The starting design was a 90-residue helical minibinder set against an ASCH domain-containing protein from Nitrososphaeria.

Target sequence: MKCLSLKQPYAVLLATGKKTIEIRKWNTNFRGTFLIHASKNVNRDACSALGFDEYKLVKGAIIGKAFVYDVIKYTTKDIFLRDHQKHFSIEDINSNQSFKRYGFLVKDHLEFGEEIPYLGKLGFFEVSDLSI

Starting binder sequence: SEIERRLRERYGPELADFMMELARLAVELLNAIRAKNGRPPASEEEVAAFLGERPRQLKNRLQEYRRGGERALRQIVADVVIAAALLDRQ

Structure prediction before any mutation:
Amino acid sequence: MKCLSLKQPYAVLLATGKKTIEIRKWNTNFRGTFLIHASKNVNRDACSALGFDEYKLVKGAIIGKAFVYDVIKYTTKDIFLRDHQKHFSIEDINSNQSFKRYGFLVKDHLEFGEEIPYLGKLGFFEVSDLSI
Amino acid sequence: SEIERRLRERYGPELADFMMELARLAVELLNAIRAKNGRPPASEEEVAAFLGERPRQLKNRLQEYRRGGERALRQIVADVVIAAALLDRQ
Repeated sequence: MKCLSLKQPYAVLLATGKKTIEIRKWNTNFRGTFLIHASKNVNRDACSALGFDEYKLVKGAIIGKAFVYDVIKYTTKDIFLRDHQKHFSIEDINSNQSFKRYGFLVKDHLEFGEEIPYLGKLGFFEVSDLSI
Repeated sequence: SEIERRLRERYGPELADFMMELARLAVELLNAIRAKNGRPPASEEEVAAFLGERPRQLKNRLQEYRRGGERALRQIVADVVIAAALLDRQ
């Protein structure tokens, strides 16, 4: 089973289904079910901007699952900002650098309601799978 | 129990006892997740039956436990909880 680590509050936003696009600087060919891991690292600026108390959020644990069905490419800041209500990511729109981001389109969220302590890794990583 | 007897007969006592122990250790957290998602609890017997369908994988995990002790066991239990939670999903 694939797992993806996200900093809070993005992990809880994804697990509850409020966030349906995960923003990364890298592409993936992965499609399917993945586990949502809340990183030990928190995005404090995002917590403040989005009204989360960072100390009340789960860290270092698997908290739910979702499904990646497609990946889109953001090559302009205008298109990226238009989807803000789907990804909740904040970028410096005043930069003169070329803009490139990948949006992982996510559906079928499930929040476990409990935490499963687990070490996070970079990218999509394998959690030992007992399925056939 | 009947599932414990069947597992011991089919796979031998060591692997069967390991499957039964994993089921006991996993069921509380699994049922906490099920309860929060409006699902009926799973029994230890149901979890043990689920593990009994995966003898090769559990043989490998038994070796991991033998080498890594309680830290390895905690990881194996977490993986059992995750696998069983995914069977409930959606």

All structures and binding outcomes here were predicted computationally, and none was measured in an assay.

Binder helix 2 laid L29, A32, I33 and K36 along the target loop from F112 to I116. Helix 5 placed I82 against target L35, I116 and Y118, while its Q75 and D79 hydrogen-bonded to that tyrosine. Binder R54, Q57 and V80 held the target's tail around L130 and S131. This design was the first reference, the best-so-far binder against which a mutant was judged.

## N37→H

The N37→H mutant's predicted grip on the target was looser than before. N37, on binder helix 2, had only grazed target L110, E111 and F112. The histidine version could not be placed reliably, so the contacts did not explain the loss in this background.

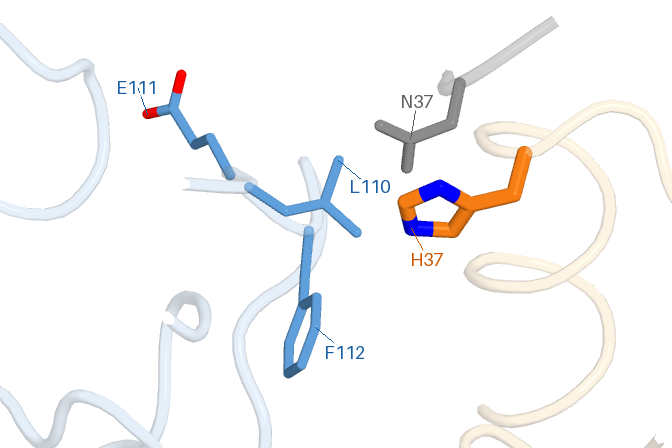
N37→H beside target L110, E111 and F112, with the old side chain gray, the new one orange and target residues blue. These views use one predicted model apiece and draw its polar contacts as dashes; the description keeps to bonds found in a majority of the models.

## Q57→E

Against Q57→E, the reference was predicted to remain by far the better binder. Q57, on binder helix 4, had hydrogen-bonded to the backbone of target S131. Glutamate adds a charge and lacks glutamine's hydrogen-bond donor, which may be why no dependable binding mode emerged.

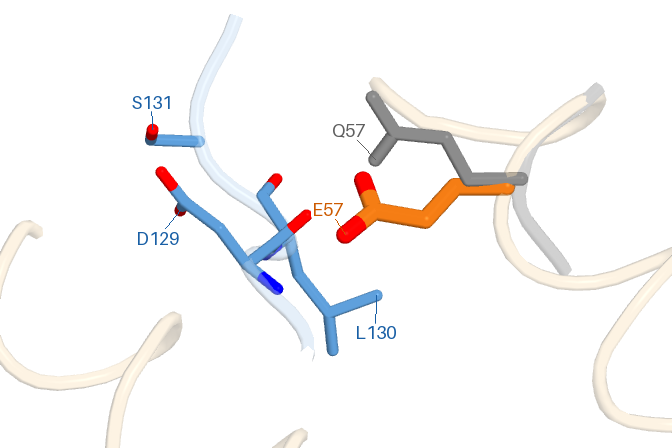
Q57→E laid onto the reference pose, near target D129, L130 and S131.

## Q57→M + L86→T

The Q57→M + L86→T mutant was expected to bind less tightly than the reference, and its placement was uncertain. Methionine could not reproduce the amide's bond to target S131, and threonine offered less nonpolar reach where helix 5 had met target M1 and K65. Either change could have been responsible.

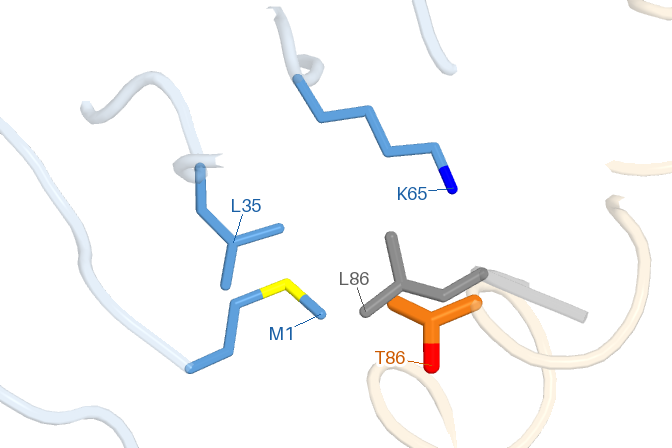
L86→T with target M1, L35 and K65.

## L29→F

Once L29→F was introduced, the binder was modelled as holding the target far more loosely. The leucine, on helix 2, had rested against target E114. A rigid aromatic ring may have been too bulky there, though no trustworthy complex was available to confirm it.

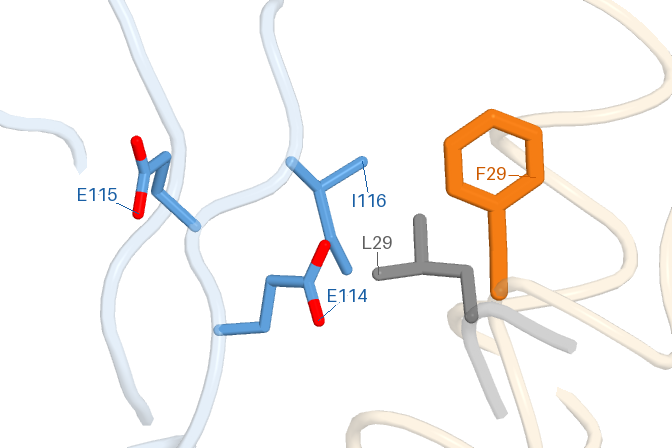
L29→F with target E114, E115 and I116.

## R24→E

Swapping in R24→E gave a much weaker predicted binder with no settled position on the target. R24, on binder helix 2, had made no consistent target contact, so the interface offered no direct explanation. Reversing its charge may have disturbed the binder's own fold or electrostatics.

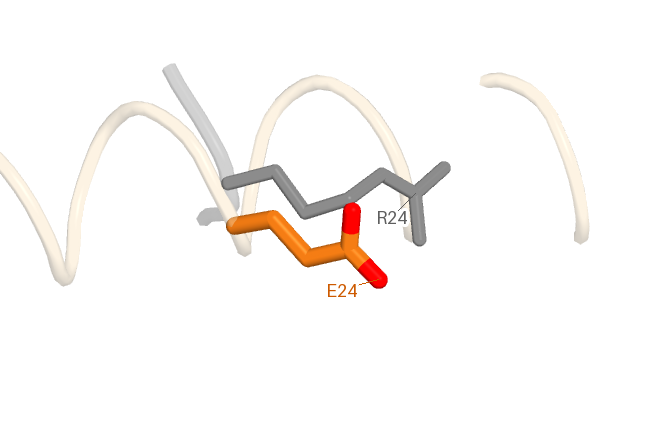
R24→E laid onto the reference pose, with no target residue close enough to draw.

## V80→E

The V80→E mutant's computed grip was far looser than the reference's. The valine, on helix 5, had lain against target L130, and the mutant lacked a convincing docked arrangement. Pressing a carboxylate against leucine probably cost hydration without supplying a polar partner.

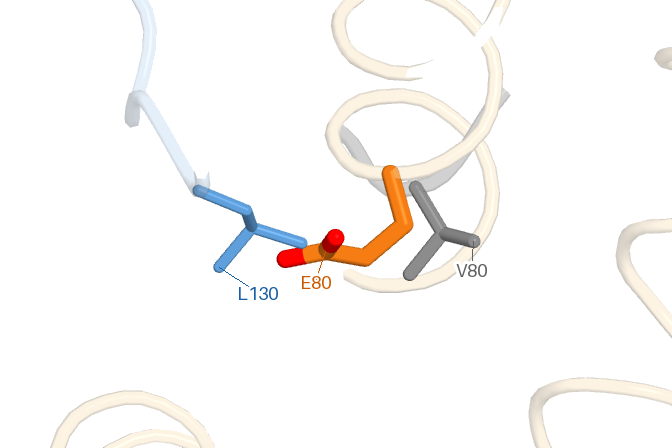
V80→E laid onto the reference pose, beside target L130.

## Q57→L

Compared with Q57→L, the reference remained the better predicted binder. Leucine's side chain could not hydrogen-bond to the backbone of target S131, and the complex was poorly defined. Together with the glutamate and methionine mutants, this suggested that the position needed glutamine's neutral, polar amide.

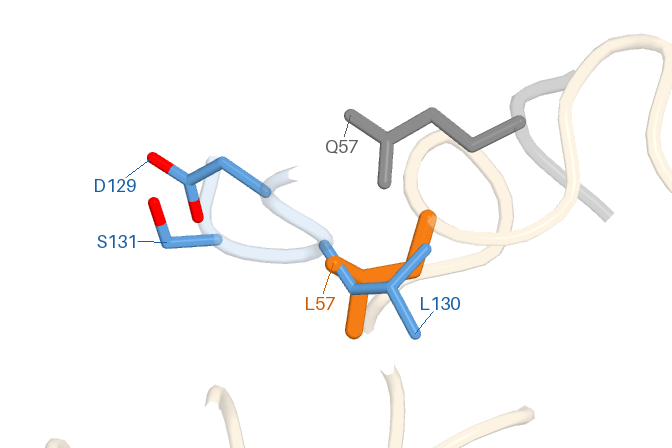
Q57→L laid onto the reference pose, near target D129, L130 and S131.

## L58→Y + V80→I

The L58→Y + V80→I mutant was expected to bind less tightly than the reference. Binder L58, on helix 4, had brushed target L130, while V80 had sat firmly against it. Both substitutions added bulk and may have crowded that leucine, but the docking was unreliable and their effects could not be separated.

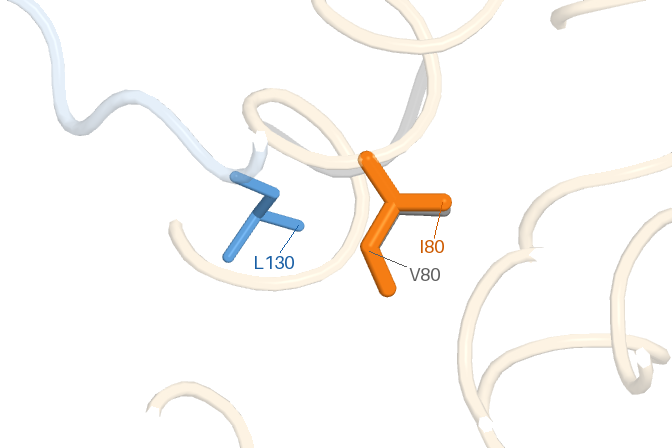
V80→I laid onto the reference pose, beside target L130.

## Q90→M

With Q90→M in place, the binder was predicted to hold the target about as before. Neither side chain engaged the target consistently from the binder's last position, which probably explained the indifference. The substitution was not kept, leaving the starting design as the reference.

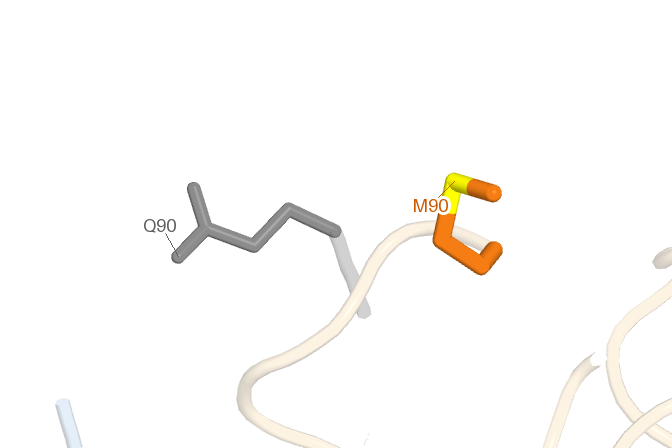
Q90→M with the old binder laid onto the new pose and no target residue close enough to draw.

## A78→K

Swapping in A78→K left a far weaker binder in the prediction. The alanine, on helix 5, had lightly touched target I116. Lysine's long, charged side chain may not have fitted so near the target loop, although the modelled complex was too uncertain to show this.

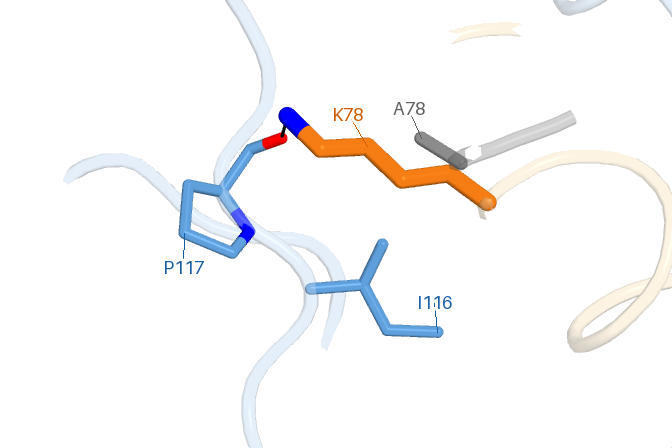
A78→K with target I116 and P117.

## A78→S + R89→F

The A78→S + R89→F mutant's predicted grip was far tighter than before, and it became the reference. Binder S78 hydrogen-bonded to the backbone of target P117 and leaned on Y118, a role suited to a small hydroxyl side chain. In the binder's terminal loop, F89 kept arginine's contact with target K65 and added the hydrophobic L110 and F112. Elsewhere, binder K36 gained a salt bridge to target E114. Neither substitution was tested alone, so the credit belonged to the pair.

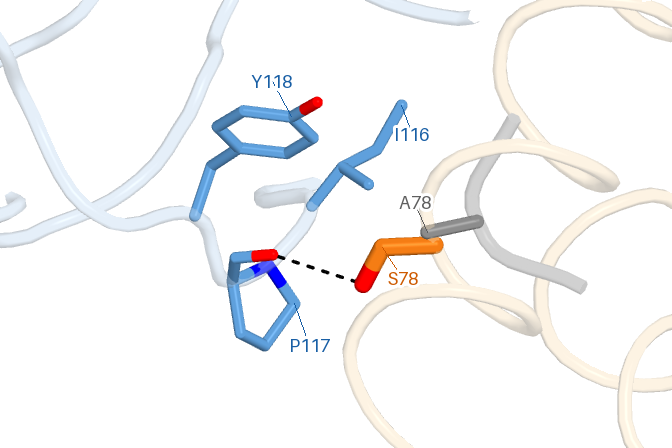
A78→S with target I116, P117 and Y118.

## L51→N

Against L51→N, the new reference was computed to be much the better binder. L51, on binder helix 3, had only skimmed target L130, too little contact to explain the loss of a well-defined complex. A polar asparagine may have weakened the binder's own hydrophobic packing.

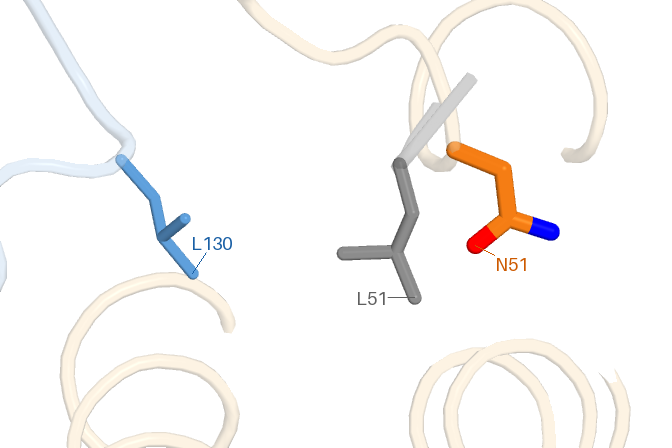
L51→N laid onto the reference pose, near target L130.

## I33→M + Q57→S

The I33→M + Q57→S mutant was expected to bind far less tightly than the reference, and could not be docked with confidence. Binder I33 had nestled against target E114 and I116, while Q57 in this reference only grazed target L130. Flexible methionine may have fitted less snugly, or serine may have been too short to reach the tail.

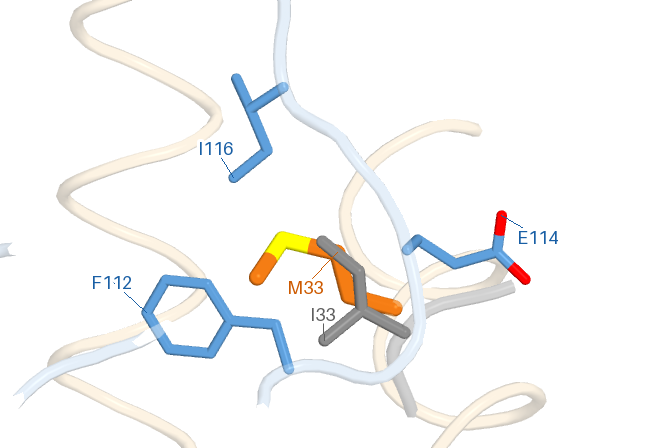
I33→M laid onto the reference pose, with target F112, E114 and I116.

## A32→R

Once A32→R was introduced, the binder was modelled as holding the target more tightly. The alanine, on helix 2, had simply rested against target E114. Arginine kept that contact and added a salt bridge, which apparently outweighed binder F89 losing its packing against target K65. This mutant became the reference, retaining S78 and F89.

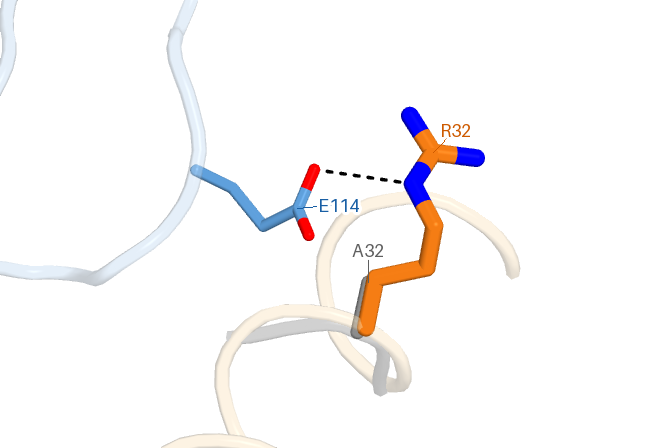
A32→R with target E114.

## Q75→R + L86→W

Swapping in Q75→R + L86→W produced a far weaker predicted binder. On helix 5, Q75 had both hydrogen-bonded to and lain against target Y118, which arginine scarcely reached. W86 kept leucine's contact with target M1 and added target T33 and L35.

Contacts along the tail also shifted. Target D129 lost binder A83 but gained binder Q57 and a salt bridge with R61, and binder D79 gained a backbone hydrogen bond to target S128. The weakened hold on Y118 or displacement by the large tryptophan may have outweighed these additions. Neither substitution was kept.

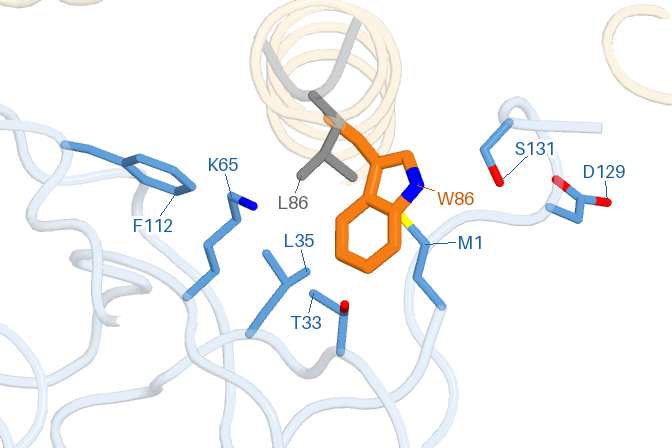
L86→W with surrounding target residues, including M1, T33, L35 and K65.

## N37→H on the current reference

The N37→H mutant's predicted grip was this time tighter than before, and the substitution was kept. In the reference, binder N37 already hydrogen-bonded to the backbone of target F112. Histidine bonded to the backbones of both target E111 and F112 and lay against L110. Binder I33 also regained contact with target F112, and F89 added a backbone hydrogen bond to target K65. The intervening substitutions may have seated helix 2 so that histidine, unfavorable in the starting design, could now engage the loop.

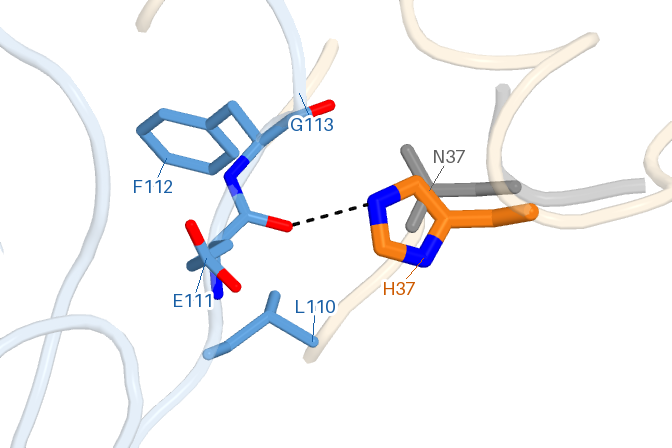
N37→H with target L110, E111, F112 and G113.

## What the predictions favored

The best design carried A32→R + N37→H + A78→S + R89→F. It had a confidently modelled interface and was predicted to bind far better than the start.

Final binder sequence: SEIERRLRERYGPELADFMMELARLAVELLNRIRAKHGRPPASEEEVAAFLGERPRQLKNRLQEYRRGGERALRQIVSDVVIAAALLDFQ

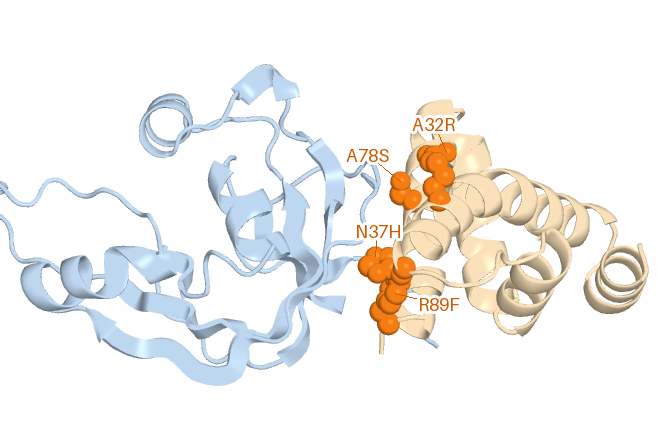
The whole final complex, with the target pale blue, the binder pale orange and side chains that differ from the start as orange spheres.

Along the target's L110–Y118 loop, the predictions favored nonpolar packing combined with hydrogen bonds to the backbone. Binder L29, I33, V81 and I82 supplied aliphatic contacts, and R32 offered a positive charge to target E114. A small hydroxyl at binder position 78 and an aromatic ring at 89 were favored as a pair, with binder Q75 and D79 against target Y118. Histidine at 37 helped only in the design already carrying the other three substitutions.

At the target's L130–S131 tail, the predictions favored a neutral amide at binder position 57 and a compact hydrophobic side chain at 80, alongside binder R54's bond to the target backbone.

They argued against glutamate at binder positions 24, 57 or 80, lysine at 78, phenylalanine at 29 and asparagine at 51. Substitutions at 33, 58, 75 and 86 also fared poorly, though each was tested only in a pair. Position 90 tolerated methionine, but R24 and L51 showed that having little target contact did not make a binder residue safe to replace.